# Shaping a nanobody against the UPF0201 protein ENN54_02605

The target is the UPF0201 protein ENN54_02605 from Candidatus Thermoplasmatota, or possibly one domain of it.

Target sequence: MEVSISAPVSATEDPERVKSAICNLFPEAAVQAHPDRLEASAHSLDMFRELLKKQQIRDTARQVLRHARRDHHLAFALNKQAAYAGAVNFAVVGHPLGVIQVTVEAEDPEALIDWLTEI

Starting nanobody: QVQLQESGGGLVQAGGSLRLSCAASGITISDFNLAWYRQTPGKQRERIAIINIIDAAVYVDSVKGRFTISRDDAKNTMYLQMNSLIPEDTAVYYCNLIGAPGEPGAEFWGRGTQVTVSS

Structure prediction before any mutation:
Amino acid sequence: MEVSISAPVSATEDPERVKSAICNLFPEAAVQAHPDRLEASAHSLDMFRELLKKQQIRDTARQVLRHARRDHHLAFALNKQAAYAGAVNFAVVGHPLGVIQVTVEAEDPEALIDWLTEI
Amino acid sequence: QVQLQESGGGLVQAGGSLRLSCAASGITISDFNLAWYRQTPGKQRERIAIINIIDAAVYVDSVKGRFTISRDDAKNTMYLQMNSLIPEDTAVYYCNLIGAPGEPGAEFWGRGTQVTVSS
Repeated sequence: MEVSISAPVSATEDPERVKSAICNLFPEAAVQAHPDRLEASAHSLDMFRELLKKQQIRDTARQVLRHARRDHHLAFALNKQAAYAGAVNFAVVGHPLGVIQVTVEAEDPEALIDWLTEI
Repeated sequence: QVQLQESGGGLVQAGGSLRLSCAASGITISDFNLAWYRQTPGKQRERIAIINIIDAAVYVDSVKGRFTISRDDAKNTMYLQMNSLIPEDTAVYYCNLIGAPGEPGAEFWGRGTQVTVSS
């Protein structure tokens, strides 16, 4: 499983806060800084899955992720402020300051969704 | 100067329990995701448990259900409760911080604490 994470860093944002937002949800990710964004890669969604359980949002996440499914990947967006506070919140497309974009490459996206959202 | 000090290791019979402590100084752990690691001779250090800033915890499969990571931010200390120990758990155990704004992550290694599980 390959997890790719990207978040823009606007001129008004502290890049270290954006990094913290990513690491709170994906603590196993390797983060690389660029002038106007952070990119990260990981091989696990274990913390993300645990947060869906702890926050009791697995049913909502299942619905969101099923709509986010593409050919052999899931692509979805997360709210930066929620992530900075340690929480998962699926973001509305077109947020002015951008979002944490997550892409997961998987052979069977439906099985991955079931695993992420099962009890 | 950031310092992490592991303690609580020792010799224990298989099936026994130990509680490891990690006291931090020079940094306030409440803003960080925290982890426990272990290392056996000739192998790379393995991250075995992570706890994030809202107490969500994940574990590698080999310790899941037997080990519990916890944090006491008021005491600036984290813990690893180790139950149902097996000889394969024999290692030096280390704690560390995981990626956060403005603070070094895995660069603050202490001496660790030795855990030896005899059959």

Residues are numbered sequentially along each chain, without an antibody numbering scheme. The site on the target is mostly helical, including Glu16, Ser20, Asn24, Met47, Glu50, Leu51, Tyr84 and Ala85, with loop residues such as Pro27 and Gly86. The nanobody meets it with all three binding loops, CDR1, CDR2 and CDR3. Every structure and effect described here is computed, and none is measured in a laboratory.

## CDR2 at positions 56 and 53

The first design changes binder alanine 56 to tyrosine, where the alanine rests against target Leu51. Predicted affinity is far lower. No reliable bound arrangement emerges, perhaps because an aromatic ring cannot fit where a methyl group sits.

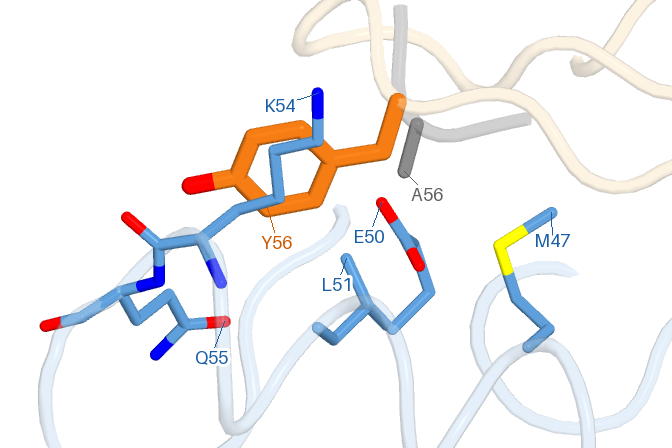
Alanine 56 to tyrosine, with the old side chain gray, the new one orange and target residues, including Glu50 and Leu51, blue. Only one of the repeated predictions is pictured each time, with dashes for its possible hydrogen bonds; the text goes by what most predictions agree on, which may be fewer bonds.

Binder isoleucine 53 to leucine alters a residue lying against target Asn24 and Gly86. The swap is predicted to boost binding and is carried forward. Leucine meets target Ala85 and Gly86, while binder Asn52 gains hydrogen bonds to the backbone of target Asn24 and Gly86, and binder Ile54 reaches target Gln55. Moving the side chain's branch outward may let the loop settle more closely.

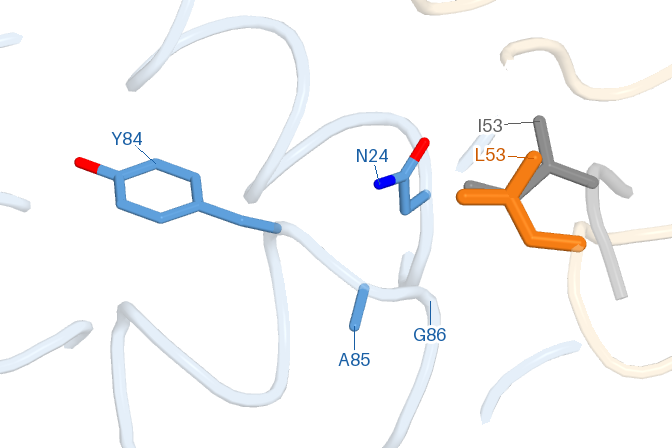
Isoleucine 53 to leucine, with target Asn24, Tyr84, Ala85 and Gly86.

## CDR3 at position 100

The next design changes binder alanine 100 to phenylalanine, at a position with no consistent target contact. This is predicted to diminish binding. The ring finds no steady partner either, so the contacts do not explain the loss.

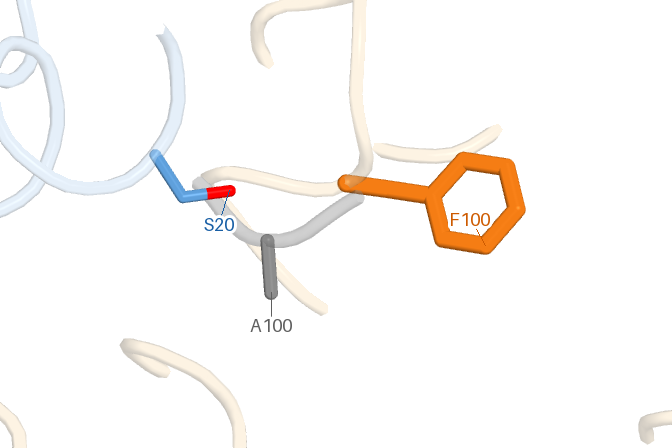
Alanine 100 to phenylalanine, with target Ser20.

At the same unengaged position, alanine 100 to serine is predicted to be neutral, and alanine stays. Serine grazes target Ser20, and binder Arg47 gains contact with target Pro27. In possible compensation, binder Ile50 leaves target Met47, and the backbone of binder Gly99 loses its hydrogen bond to target Ser20.

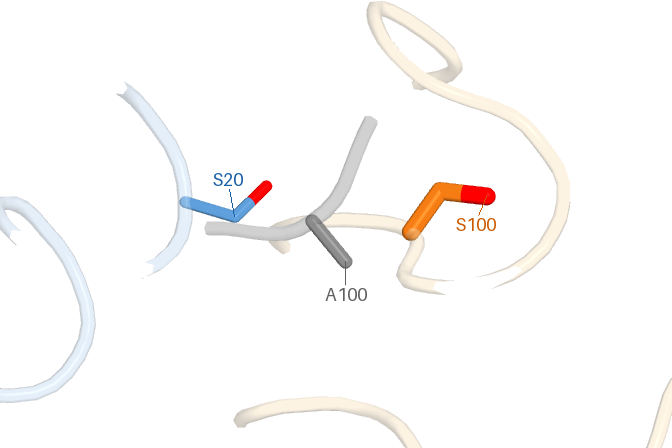
Alanine 100 to serine, with target Ser20.

## CDR2 and the target backbone

Binder asparagine 52 to phenylalanine replaces a residue that touches target Met47 and hydrogen-bonds to the backbone of target Asn24 and Gly86. The swap is predicted to be severely damaging. The nanobody has no dependable placement, plausibly because the ring adds bulk and cannot supply the amide's hydrogen bonds.

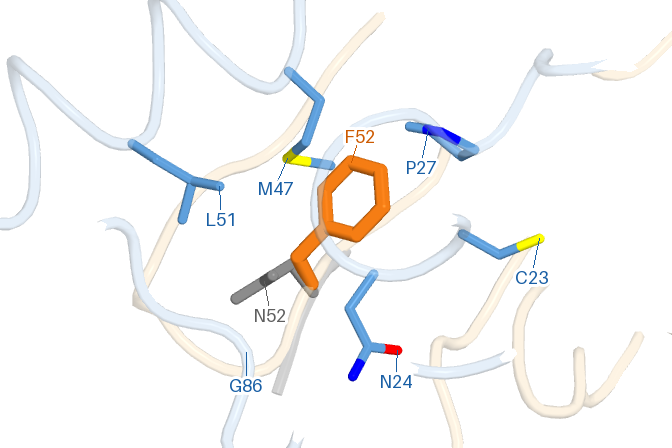
Asparagine 52 to phenylalanine, overlaid on the earlier design's pose, with target Asn24, Met47 and Gly86.

## CDR3 and the middle of CDR2

Binder proline 101 to tyrosine changes a residue resting on target Glu16. Predicted affinity is lower. Tyrosine only brushes that glutamate, and the hydrogen bond from binder Gly99 to target Ser20 disappears, suggesting that the aromatic ring shifts the loop unfavorably.

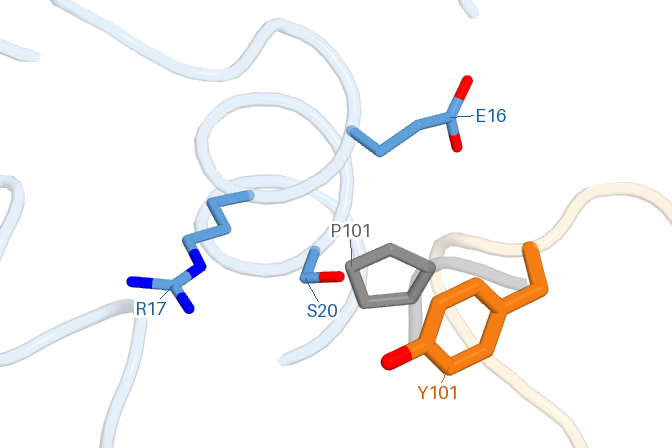
Proline 101 to tyrosine, with target Glu16, Arg17 and Ser20.

Binder isoleucine 98 to tryptophan enlarges a side chain that just reaches target Pro27. It is predicted to be tolerated, without gain, and is not kept. Tryptophan and binder Arg47 both settle on Pro27, while binder Pro101 and Pro104 meet target Tyr84 and Glu16, respectively. Binder Asn52 loses its bond to target Asn24, which may offset the added packing.

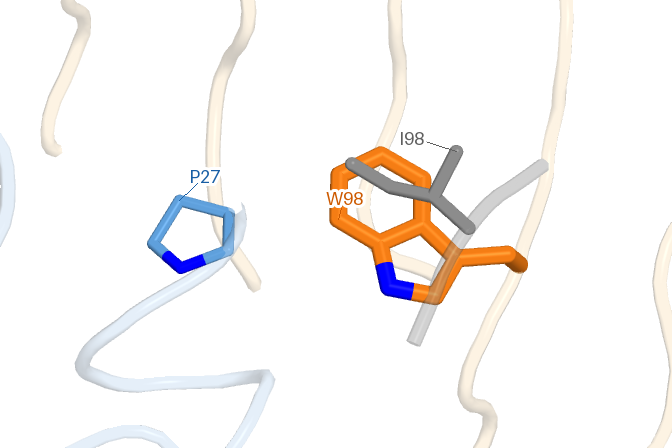
Isoleucine 98 to tryptophan, with target Pro27.

One design combines binder aspartate 55 to glycine with isoleucine 98 to methionine. The old residues lightly touch target Lys54 and Pro27, respectively. The pair is predicted to be beneficial, and both swaps enter the best design so far. The contacts stay just as light and do not explain the gain, which cannot be assigned to either swap alone.

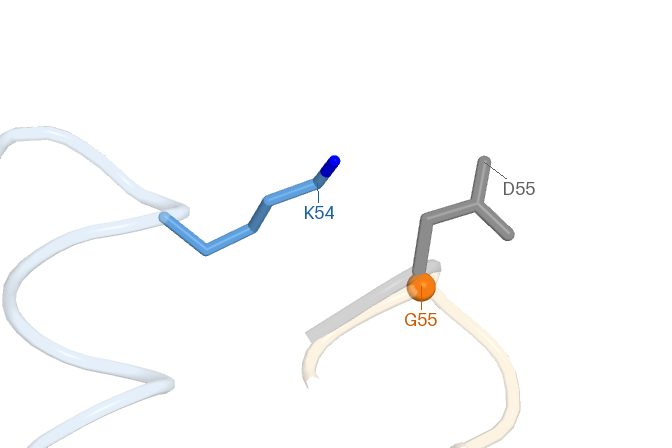
Aspartate 55 to glycine, with target Lys54.

Another pairs binder alanine 56 to serine with methionine 98 to phenylalanine. The alanine now lies against target Glu50 and Leu51, while the methionine skims target Pro27. Predicted affinity is far lower, and no convincing complex forms. A hydroxyl may be costly in the close packing at position 56, but the two effects are not separated.

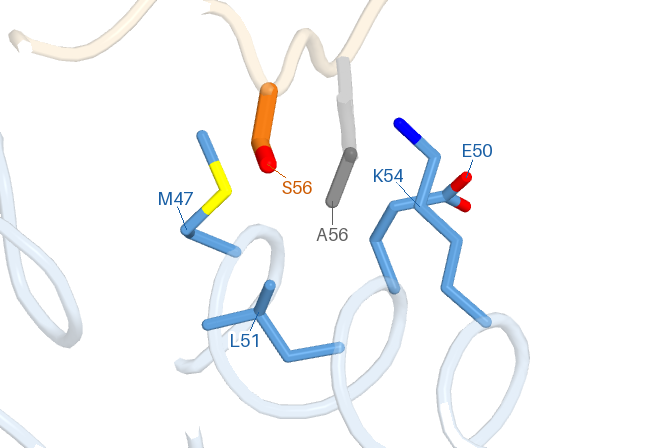
Alanine 56 to serine, with target Met47, Glu50, Leu51 and Lys54.

## Around target Ala85 and Gly86

Binder leucine 53 to proline replaces the side chain covering target Ala85 and Gly86. The swap is predicted to be neutral, so leucine remains. Proline sits against target Asn24 and Gly86, although binder Asn33 loses its hydrogen bond to that asparagine. A compact aliphatic ring seems an adequate substitute here.

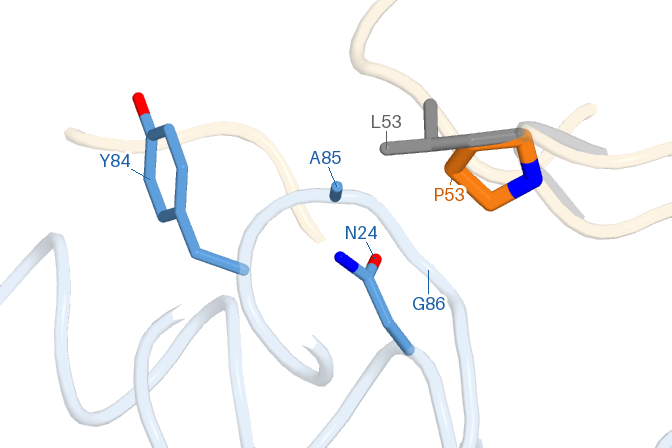
Leucine 53 to proline, with target Asn24, Tyr84, Ala85 and Gly86.

Next, binder isoleucine 54 to arginine accompanies proline 101 to arginine. The isoleucine contacts target Leu51, Gln55 and Ala87, and the proline now leans on target Tyr84. Predicted affinity is about the same, and the pair is not adopted. Binder Arg54 trades the old packing for contact with target Gly86 and a hydrogen bond to the backbone of target Ala85, while binder Arg101 stays on Tyr84. Binder Ile50 loses target Met47, and binder Asn52 loses its bond to target Asn24.

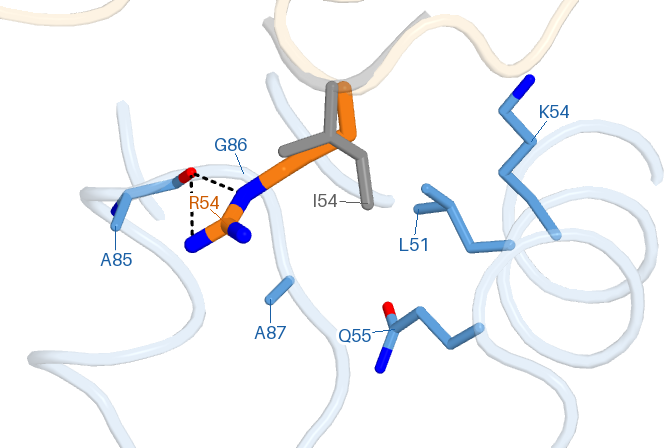
Isoleucine 54 to arginine, with target Leu51, Gln55, Ala85, Gly86 and Ala87.

## The flanks of CDR2

Binder isoleucine 50 to alanine shortens a side chain spanning target Pro27 and Met47. This is predicted to be strongly deleterious. Alanine scarcely reaches Met47, and a new contact between binder Arg47 and target Glu28 does not compensate. The position probably needs enough hydrocarbon to fill the space between the proteins.

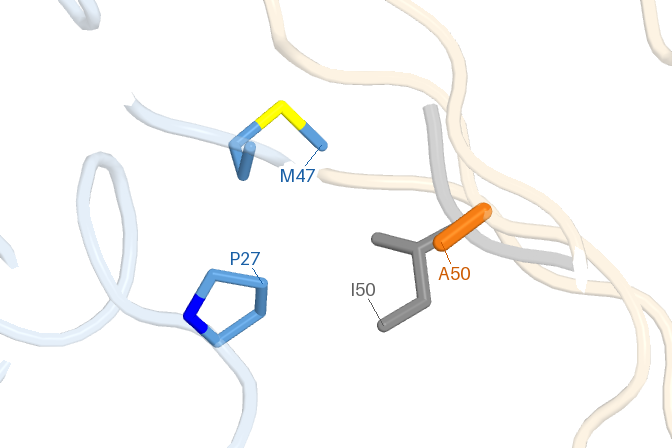
Isoleucine 50 to alanine, with target Pro27 and Met47.

Binder alanine 57 to asparagine alters a residue in marginal contact with target Glu50. The swap is predicted to diminish binding. Asparagine makes the same faint contact, leaving the cause unclear.

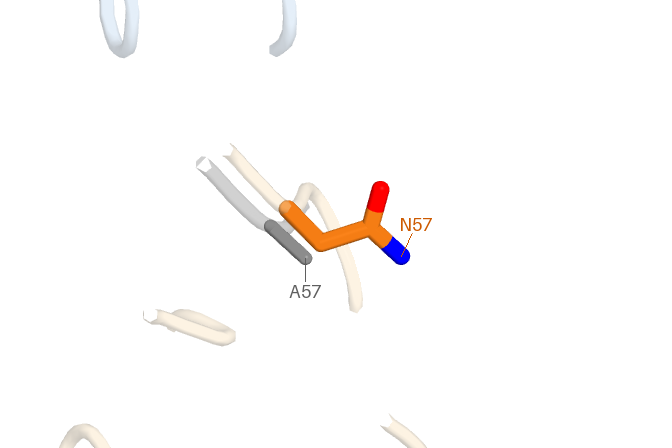
Alanine 57 to asparagine, with no target residue near enough to be drawn.

## CDR3 at position 101

Binder proline 101 to arginine now comes alone, replacing the ring that rests on target Tyr84. Predicted affinity is higher, and this becomes the best design so far. Arginine only brushes target Tyr84 and Ala85, while binder Ile50 again loses target Met47 and binder Asn52 its bond to target Asn24, so contacts do not account for the gain. Comparison with the double swap suggests that arginine at position 54 cancels the benefit.

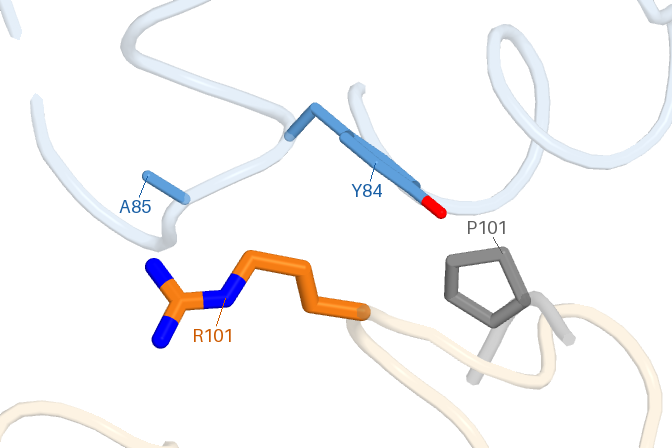
Proline 101 to arginine, with the old binder overlaid on the new pose beside target Tyr84 and Ala85.

## CDR1 and CDR2 near target Asn24

Binder asparagine 33 to methionine replaces a hydrogen-bond partner of target Asn24. It is predicted to diminish binding greatly. Methionine lies against target Pro27 instead, and binder Leu53 loses target Ala85 and Gly86. The small amide may help to position the neighboring loop.

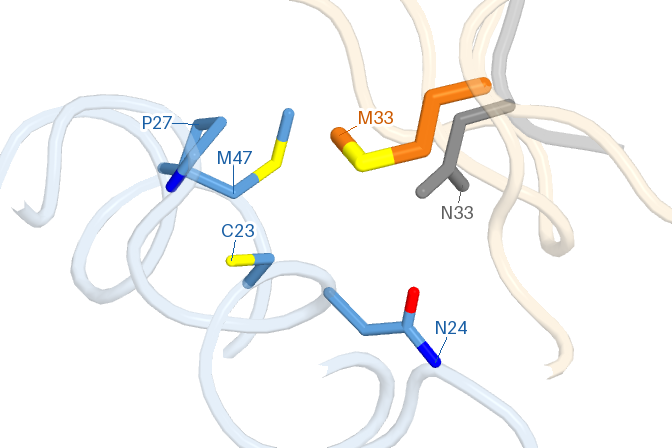
Asparagine 33 to methionine, with target Cys23, Asn24, Pro27 and Met47.

Asparagine 33 to phenylalanine exchanges the same partner of target Asn24 for a ring. Predicted affinity is again far lower, with no well-defined binding mode. Both results suggest that large nonpolar side chains suit this polar spot poorly.

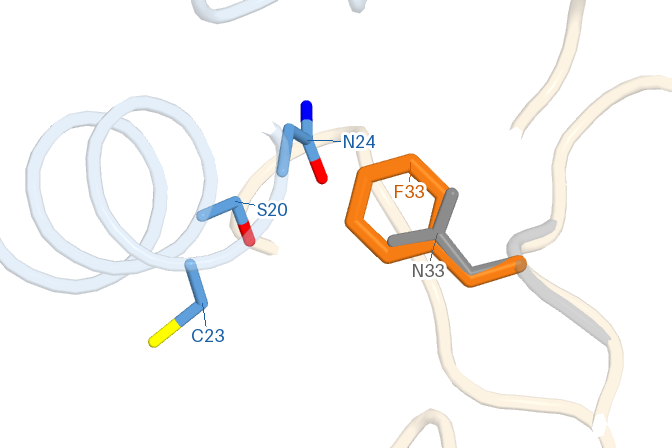
Asparagine 33 to phenylalanine, overlaid on the earlier design's pose, with target Ser20, Cys23 and Asn24.

Binder leucine 53 to tyrosine changes the residue seated on target Ala85 and Gly86. The swap is predicted to be highly damaging, and the nanobody cannot be placed reliably. Since isoleucine, leucine and proline all fit, tyrosine is probably too large.

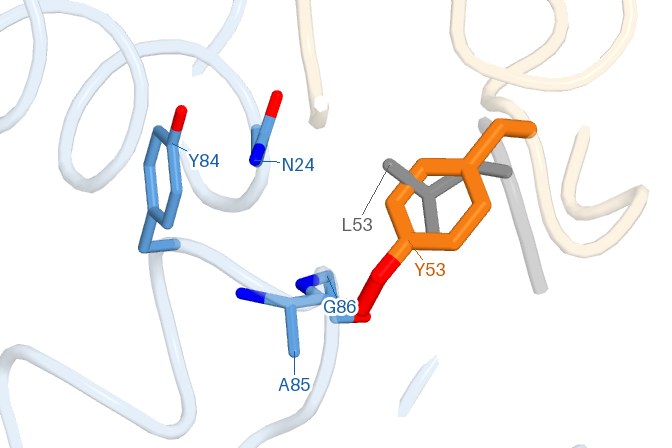
Leucine 53 to tyrosine, with target Asn24, Tyr84, Ala85 and Gly86.

## CDR3 beside target Ser20

Binder alanine 100 to methionine lengthens a residue that now grazes target Ser20, Asn24 and Tyr84. Predicted affinity is lower. Yet methionine presses against Ser20 and Asn24, its backbone hydrogen-bonds to Tyr84, and binder Pro104 also meets that tyrosine. The added contacts may carry a cost, such as shielding polar groups from water.

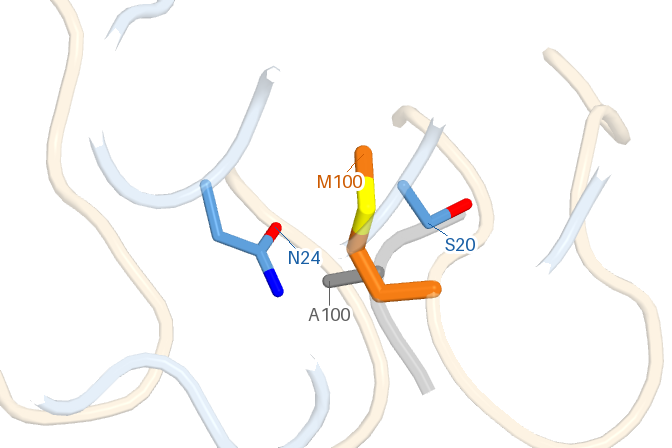
Alanine 100 to methionine, with target Ser20 and Asn24.

Alanine 100 to valine starts from the same light contacts and is also predicted to be deleterious. Valine touches target Asn24 and makes a backbone hydrogen bond to target Tyr84, but binder Leu53 loses target Gly86. Every larger nonpolar residue tried here fares worse, suggesting a preference for small side chains.

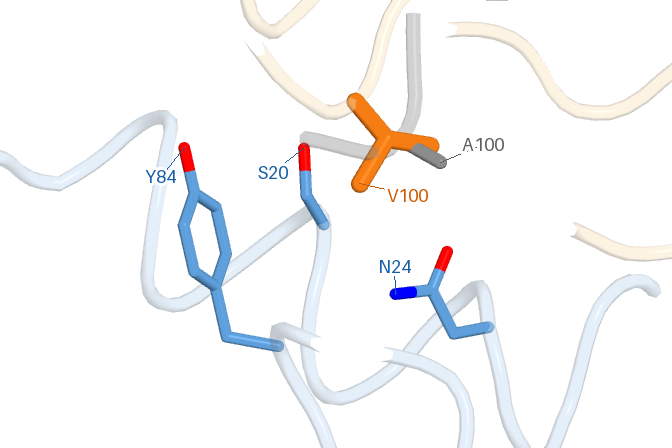
Alanine 100 to valine, with target Ser20, Asn24 and Tyr84.

## The whole interface

The best design overall carries isoleucine 53 to leucine, aspartate 55 to glycine, isoleucine 98 to methionine and proline 101 to arginine. Its predicted affinity is far higher than the starting nanobody's, and its interface is modelled with confidence.

Final nanobody: QVQLQESGGGLVQAGGSLRLSCAASGITISDFNLAWYRQTPGKQRERIAIINLIGAAVYVDSVKGRFTISRDDAKNTMYLQMNSLIPEDTAVYYCNLMGARGEPGAEFWGRGTQVTVSS

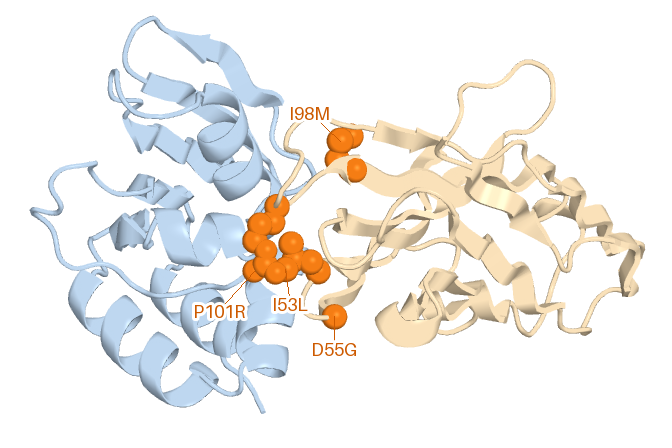
The final complex, with the target pale blue, the binder pale orange and side chains that differ from the start as orange spheres.

The predictions favor an interface carried mainly by aliphatic side chains in CDR2. Binder Ile50 covers target Pro27, binder Leu53 covers target Ala85 and Gly86, and binder Ile54, Ala56 and Val58 line the helical target surface from Asp46 to Gln55. They also favor small amides at binder positions 33 and 52, which hydrogen-bond to target Asn24 and the backbone of target Gly86, respectively. In support, binder Arg47 bonds to the backbone of target Pro27, the backbone of binder Gly102 bonds to target Tyr84, and binder Pro104 rests on target Glu16 and Arg17.

Elsewhere in the binder, the predictions favor alanine or serine at 100, arginine at 101, alanine over asparagine at 57, and glycine at 55 together with methionine at 98. They argue against trimming Ile50 to alanine, placing larger nonpolar residues at 33 or 100, and putting aromatic rings at 52, 53, 56 or 101.